ModA is a molybdate-binding protein that captures the ion for transport into the cell. The site considered here spans part of a β-sheet, a nearby helix, the surrounding loops and the protein's N-terminal segment. The binder was a 75-residue miniprotein with three helices. All structures and binding effects described below were predicted, and none was measured.

Target sequence: MRARWIRAAPVGLTTLALVGLSGCGGDSPDTSATPTAETTASPSPSSAKVTGTVTVFAAASLTESFEKIGKEFEAANPGSKVTFNFAGSSALATQINQGAPADVFASAAPANMKTVTDEGNADGTPTTFVKNQLVIAVPKNNPAGVTGLSDLTKPGVKVALCAEQVPCGAAAQKALSAADVKVTPVTLEQDVKSALSKVKLGEVDAALVYRTDVKSAASDVDGVEFPESADAINDYPIVVLKDAPNKAGGQAFIDYVLSQKGESALTQAGFQAP

Starting binder: EFDFAARLQTLERMYEQVATVREVDAFLDELERALAEVRRNGGDRQYILQIEWLLRMAEKLYDEAEERERRARNQ

Computed backbone of the complex, before any changes:
């Protein structure tokens, strides 16, 4: 029903509307010879004005810090706007490789960045800009009495994990393997904020998430540190994408993330230096 | 005075969550409304590109959901 109507109607309506806007061909940016004369070989790339929208695909664990960085970037670059897609890095990598129009990818793990670079979709070499590590998130006051990974196996303790392809899930598997602990989760989440949400809503007794996630939700959850998290440190790589619609804006955003101001925002959120 | 960035974030979350034919059908309607809103209110080209990509991907999700539900009825 819908497939027949949607495919016929959108194509027909779009074609008719574009015919009425055929004037865009007369003022094509490709025939605008004027801007070519203004190109100077300026050695100061950071002095260029950033305009337009910068689309940033970022790991869910970066939500609070990148929202702050985005506001600061917009203030430093009037005429610019930053829009975010926050999700699990595995889902973001898949979307990028399916042709999603994004300027920047910031991953919570090297593996998901490798998925993008192996397909030839990165522009240049990714840079590791922060690190993070797991903590056990529990409801306030730790009603299940979780003190370490082995307590996640106790009868009646409900655990949320991220799915194994998601950076928090891959890190959880490393940490659990290092501890020789097997956990049967009651749910597998597609990103770290979804796993955290299960704890916040009281649907589970514990989840393996990042220190930064617990810090962002300190009014709702407590964090339980455990030594095996050191065996599963997450490196966060960032890159401009090859087919970025606003490649210059994407690079400027990365430069801001790597600057002292970006570093300060990330440190305040609880990330570790690379 | 539209917050297109917030609008798009909502659509991107929906994209990761919708699964059934009914859910994807409603999502397609939401995407069409969002695209019309961006065009009517002079939204940046990047928002149009993102929503158009989501429309193409949601059409694929619709076909996948139809096939999955058809197979479930035939089991």
């Amino acid at each position: 029903m819908r497939a027949r109507w949607i495919r016929a109607a959108p194509v027909g309506l779009t074609t008719l509307a574009l015919v009425g806007l055929s004037g865009c061909g007369g003022d094509s940016p490709d025939t605008s010879a004027t801007p070519t004369a203004e190109t100077t070989a300026s050695p100061s790339p950071s002095s260029a004005k950033v305009t337009g929208t910068v689309t940033v695909f970022a790991a869910a664990s970066l939500t609070e810090s990148f929202e702050k960085i985005g506001k600061e970037f917009e203030a430093a670059n009037p005429g610019s706007k930053v829009t975010f897609n926050f999700a699990g890095s595995s889902a973001l990598a898949t979307q990028i490789n399916q042709g999603a129009p994004a300027d920047v990818f910031a991953s919570a793990a090297p593996a998901n960045m490798k998925t993008v670079t192996d397909e030839g979709n990165a522009d240049g070499t990714p840079t590791t800009f922060v690190k993070n590590q797991l903590v056990i998130a529990v409801p306030k006051n730790n009603p299940a009495g979780v003190t370490g990974l082995s307590d996640l196996t106790k009868p009646g303790v409900k655990v949320a994990l991220c799915a194994e392809q998601v950076p928090c899930g891959a890190a959880a598997q490393k940490a659990l393997s290092a501890a020789d602990v097997k956990v049967t989760p009651v749910t597998l989440e597609q990103d770290v904020k979804s796993a955290l949400s299960k704890v916040k809503l009281g649907e589970v007794d514990a989840a393996l998430v990042y220190r930064t996630d617990v810090k962002s939700a300190a009014s709702d959850v407590d964090g339980v540190e455990f030594p095996e998290s050191a065996d599963a440190i997450n490196d966060y790589p960032i890159v401009v994408l090859k087919d970025a619609p606003n490649k210059a804006g994407g690079q400027a955003f990365i430069d801001y993330v790597l600057s002292q101001k970006g570093e300060s925002a990330l440190t305040q959120a609880g990330f570790q230096a690379p | 005075e539209f917050d297109f960035a917030a609008r798009l974030q909502t659509l991107e979350r929906m994209y990761e969550q919708v699964a059934t034919v009914r859910e994807v059908d409603a999502f397609l309607d939401e995407l069409e409304r969002a695209l019309a809103e961006v065009r009517r209110n002079g939204g940046d080209r990047q928002y149009i590109l993102q929503i158009e990509w989501l429309l193409r991907m949601a059409e694929k999700l619709y076909d996948e959901a139809e096939e999955r539900e058809r197979r479930a009825r035939n089991q």

Each trial modified the best design so far, called the reference, and was compared with it.

The first trial, R7Y/E12T in helix 1, ranked higher and became the reference. Binder position 7 made no lasting contact with either side chain. E12 had rested against target N85, whereas threonine only grazed target N85 and Q95. The binder also moved, and its Q50 lost a hydrogen bond to the backbone of target P101. These contacts do not explain the gain, and neither substitution can be credited alone.

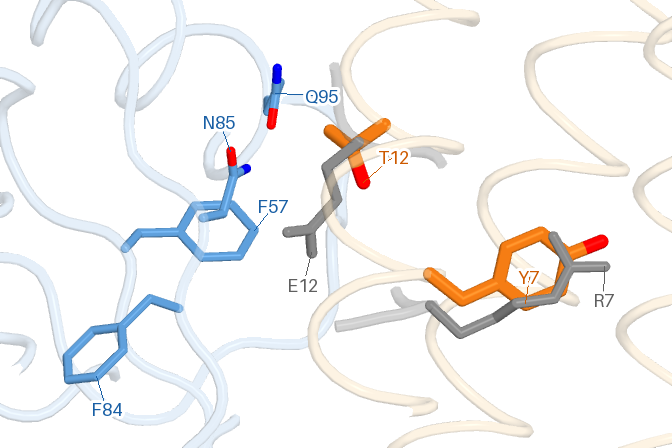
R7Y/E12T near target F57, F84, N85 and Q95, with old side chains in gray, new ones in orange and target residues in blue. Only one of the repeated predictions is pictured each time, with dashes for its possible hydrogen bonds; some don't hold up in repeat predictions, and the text doesn't count them.

Q50T, in helix 3, was predicted to be neutral and was not kept. Glutamine had hydrogen-bonded to target T55, while the shorter threonine just brushed target P101. As the binder resettled, its Q9 lost a hydrogen bond to the backbone of target F84 and its D25 gained a backbone hydrogen bond with target R2, which may have offset the losses.

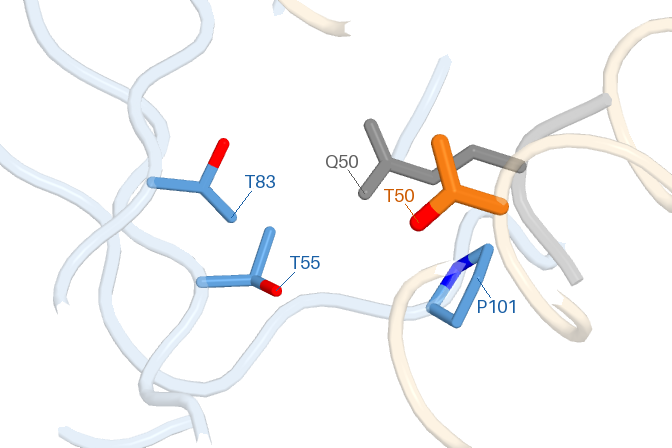
Q50T with target T55, T83 and P101.

R45Y/E66G, both in helix 3, ranked lower. Tyrosine hydrogen-bonded to the backbone of target P245, which arginine had only skimmed, but glycine gave up E66's contact with target M1. Glycine also tends to destabilize helices, although the cost could have come from either substitution.

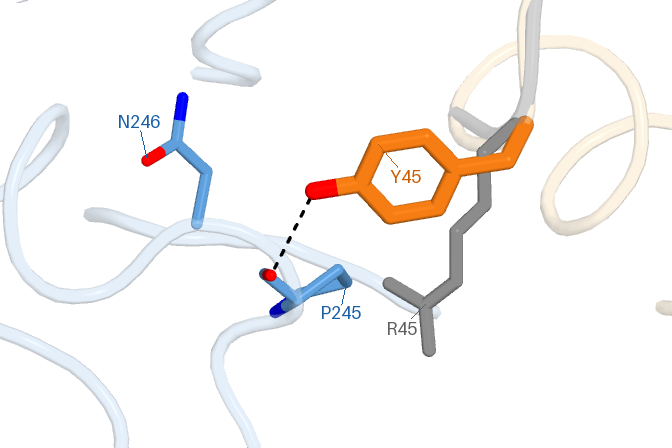
R45Y near target P245 and N246, with the old binder superimposed on the new pose.

For A5L, in helix 1, predicted affinity was much lower. Alanine had lain at the edge of contact with target T83, and leucine pressed against that strand residue as the binder changed position. The extra bulk may have disturbed the fit across the sheet.

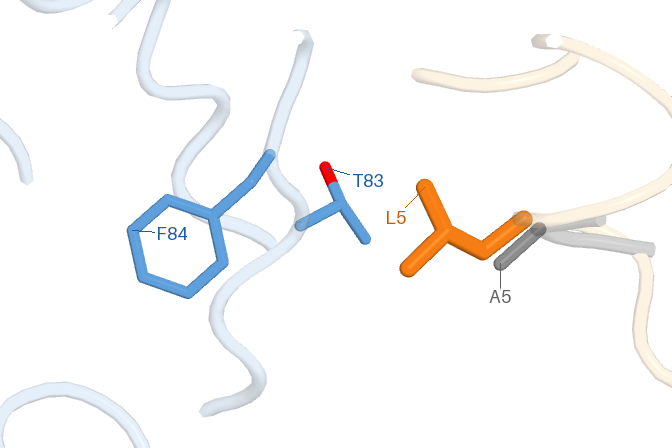
A5L beside target T83 and F84, with the old binder overlaid on the new pose.

E1Q had essentially no predicted effect and was set aside. The binder's N-terminal glutamate had no persistent partner, and glutamine made only a glancing contact with target C24. Binder Q9 came to rest against target N85, with no evident benefit.

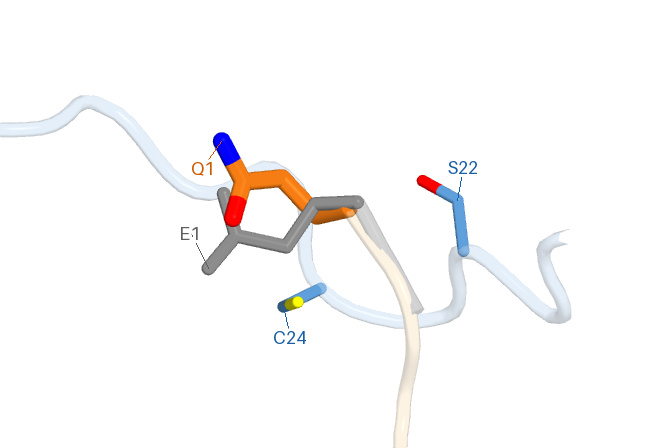
E1Q near target S22 and C24, with the old binder aligned to the new pose.

A5F/E32S was computed to be strongly unfavorable. In helix 1, phenylalanine lay against target T83 and F84, where alanine had hardly reached T83. Binder position 32, in helix 2, had no regular contact before or after. The pair cannot be separated, but the resemblance to A5L suggests that position 5 had little room for a large side chain.

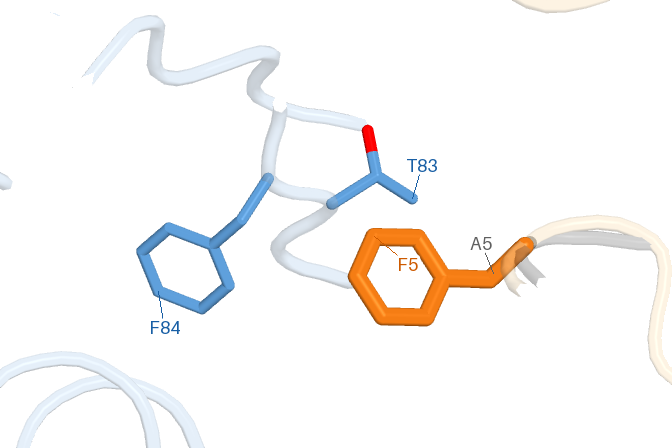
A5F beside target T83 and F84, with the old binder superimposed on the new pose.

The predicted effect of Y15A, in helix 1, was negative. Tyrosine had made slight contact with target Q98, and alanine made none. So light a contact hardly accounts for the result, and the ring may also have supported the binder's own helical bundle.

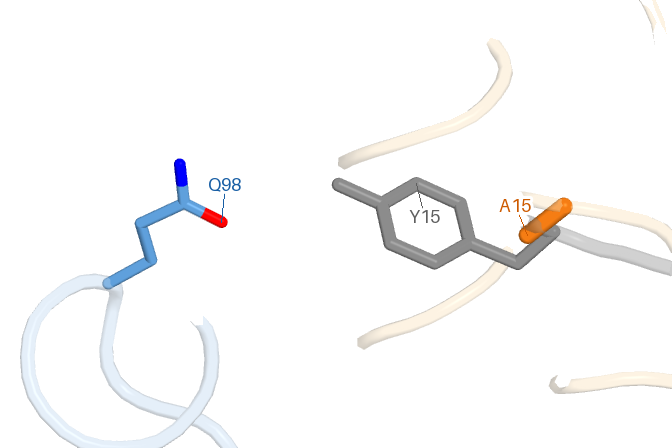
Y15A and target Q98.

Q46E, in helix 3, was predicted to be strongly deleterious. Glutamine had hydrogen-bonded to the target's T53 backbone, T55 and D103 while nestling against T53 and P245. Glutamate kept that packing and the T55 bond, and added a bond to the backbone of target N246. However, it lost the T53 and D103 bonds and placed a negative charge close to D103. The likely lesson is that an amide can donate hydrogen bonds here, whereas a carboxylate of similar shape cannot and is repelled by the aspartate.

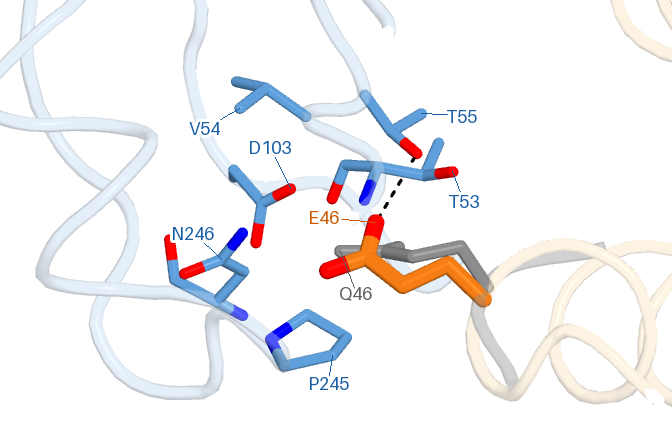
Q46E among target T53, V54, T55, D103, P245 and N246.

R45E, also in helix 3, lowered predicted affinity. Arginine's faint contact with target P245 disappeared, and binder Q9 lost its hydrogen bond to the backbone of target F84. That bond was also lost in the neutral Q50T trial, so it is an incomplete explanation at best.

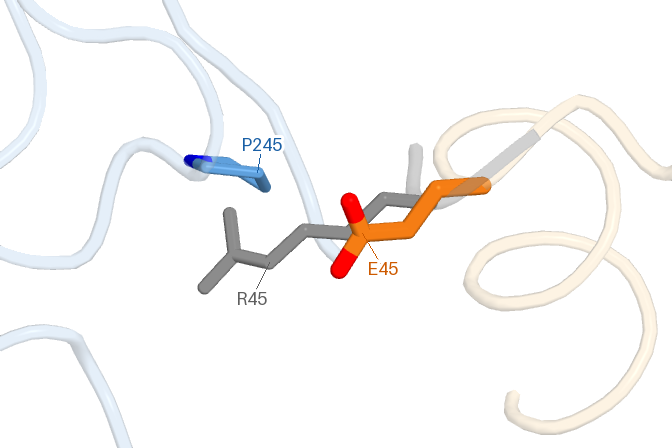
R45E and target P245.

Y62N, later in helix 3, ranked lower. Tyrosine had brushed target R2, while asparagine had no lasting contact. Exchanging a large ring for a small polar group with poor helix propensity may have mattered more than that marginal contact.

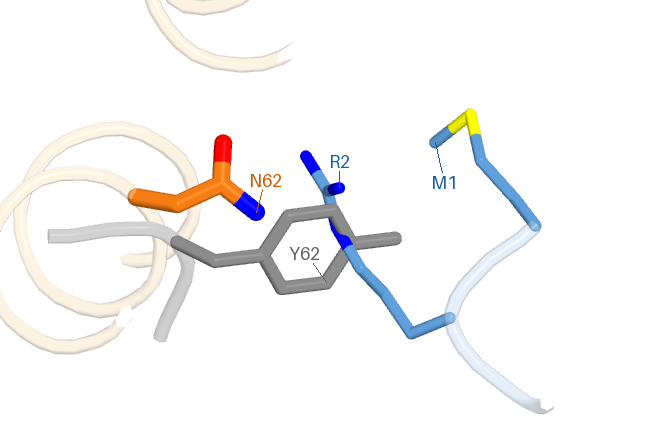
Y62N near target M1 and R2.

L28M/A36E, in helix 2, left predicted affinity about the same and was not adopted. Methionine settled against target R2 and W5, where leucine had no consistent contact in the reference. Binder position 36 stayed clear of the target, and binder Q9 again lost its bond to the target F84 backbone.

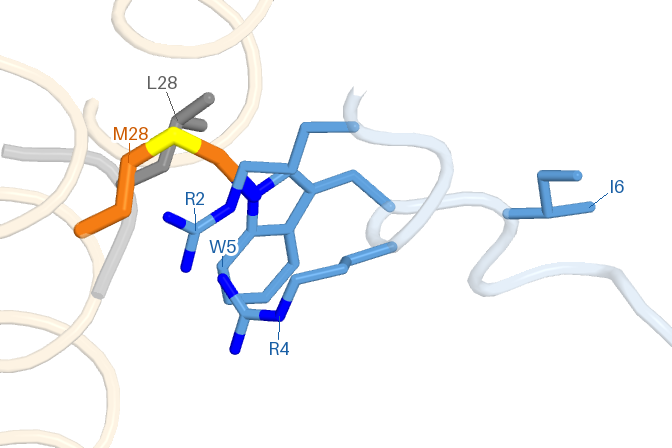
L28M with target R2, R4, W5 and I6.

T12Y, in helix 1, was computed to be favorable and became the new reference. Threonine had only grazed target N85 and Q95, but tyrosine lay against target F57 and N85, plausibly because its broad ring could reach and cover the sheet. The binder repositioned, bringing its A5 against target K81 and its L8 against target T83, with a backbone hydrogen bond between A5 and T83. The gain came despite lost hydrogen bonds from binder D44 to target T53 and from binder Q46 to target T55 and D103.

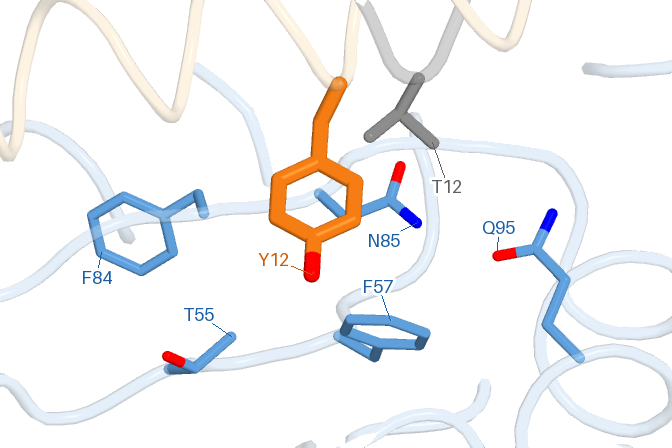
T12Y among target T55, F57, F84, N85 and Q95.

D29T, in helix 2, ranked about level with the reference and was dropped. Aspartate's salt bridge with target R2 gave way to a slight contact between threonine and target R7. The bridge apparently contributed little, as is common for charge pairs exposed to water.

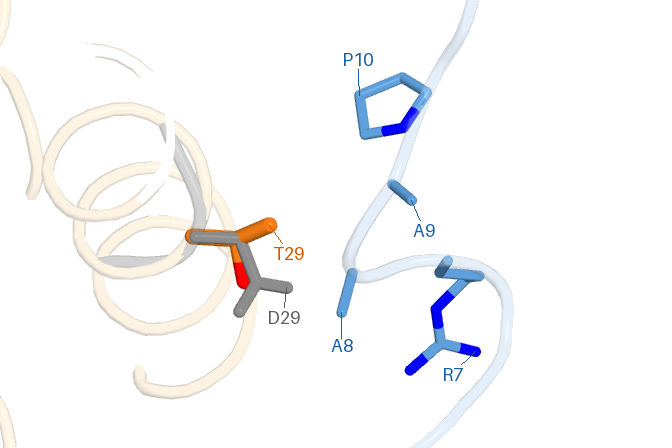
D29T near target R7, A8, A9 and P10, with the old binder overlaid on the new pose.

D25V, one turn earlier, was predicted to be neutral and was not retained. Aspartate had formed a salt bridge and a backbone hydrogen bond with target R2, while valine made no stable contact. Binder L28 and D29 lost their hold on R2 as well, suggesting that this whole patch was dispensable.

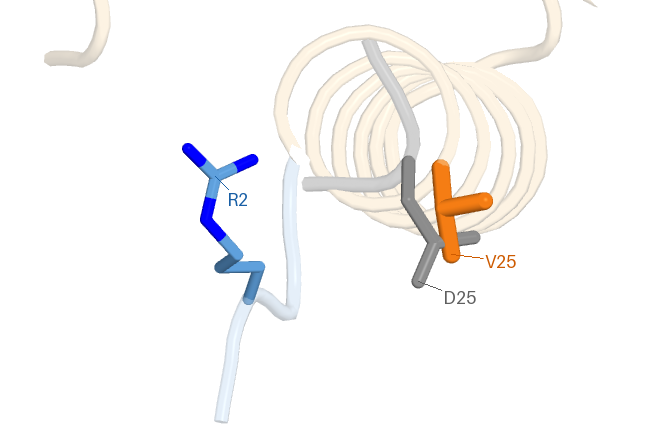
D25V and target R2.

E32L/Q50Y ranked far lower. In helix 2, leucine contacted target W5, whereas glutamate had leaned on target R4. In helix 3, Q50 had hydrogen-bonded to target T55 and the P101 backbone. Tyrosine lost those bonds, lying against target F57 and P101 and bonding to target Q95 instead. Helix 1 traded the contacts of binder A5 and L8 with target K81 and T83 for contacts of binder Q9 and Y12 with target N85, Q95 and Q98. The new ring may have crowded the interface, but a role for E32L cannot be excluded.

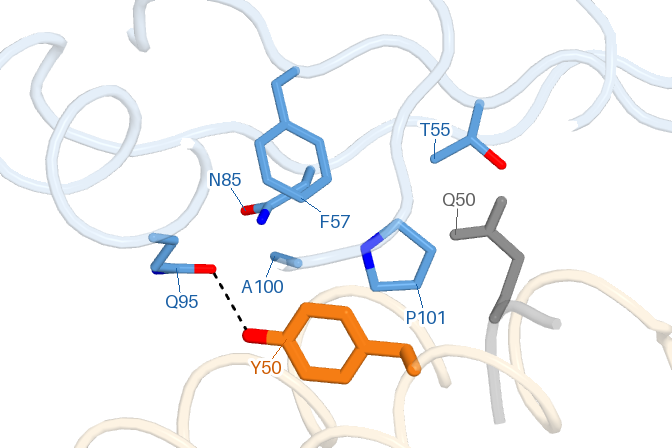
Q50Y among target T55, F57, N85, Q95, A100 and P101.

With Q17E, in helix 1, predicted affinity was higher, and the substitution was kept. Neither side chain made a lasting target contact, so the effect was presumably indirect. The binder adopted a different placement, in which its E1 formed a salt bridge with target K81 and its F4 lay against target F57 and P101. Binder A5 and L8 left their contacts with target K81 and T83. Why this substitution moved the binder is unclear.

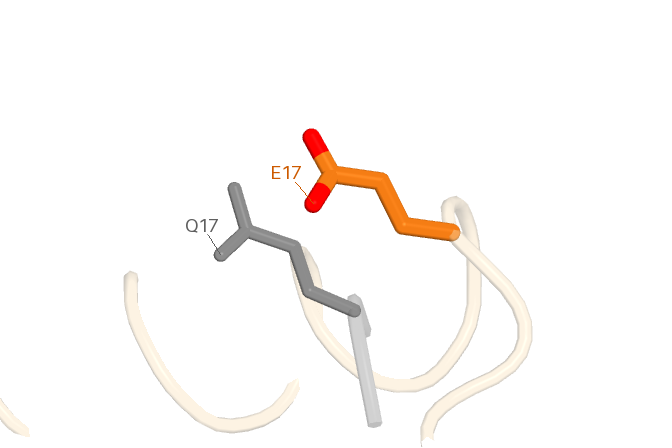
Q17E, with the old binder superimposed on the new pose and no target residue near enough to draw.

The best design overall carried R7Y/E12Y/Q17E relative to the start. It ranked far higher than the starting binder, and its interface was predicted with confidence.

Final binder: EFDFAAYLQTLYRMYEEVATVREVDAFLDELERALAEVRRNGGDRQYILQIEWLLRMAEKLYDEAEERERRARNQ

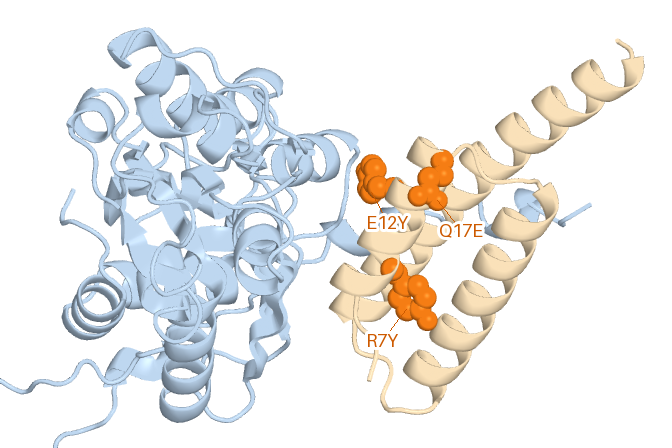
The final complex, with the target in pale blue, the binder in pale orange and side chains that differ from the start as orange spheres.

On this target, the predictions favor a neutral amide at binder position 46, where glutamine bonded to target T53, T55 and D103. They also favor a small residue at position 5 and an aromatic one at position 12, whose tyrosine ended up against target Q95 and Q98. In the final model, binder F4 and L8 covered target F57, binder L49 sat between target P101 and P245, and binder W53 lay along target Q98 to P101, although these positions were never varied. Binder Y15, R45 and Y62 appear worth retaining, as does E17 despite its lack of contact. Position 50 tolerated either glutamine or threonine, and the individual salt bridges to target R2 seemed optional. The clearest things to avoid, by these predictions, are a negative charge beside target D103 and bulk at binder position 5, with more tentative warnings against a large ring at position 50 and glycine in helix 3.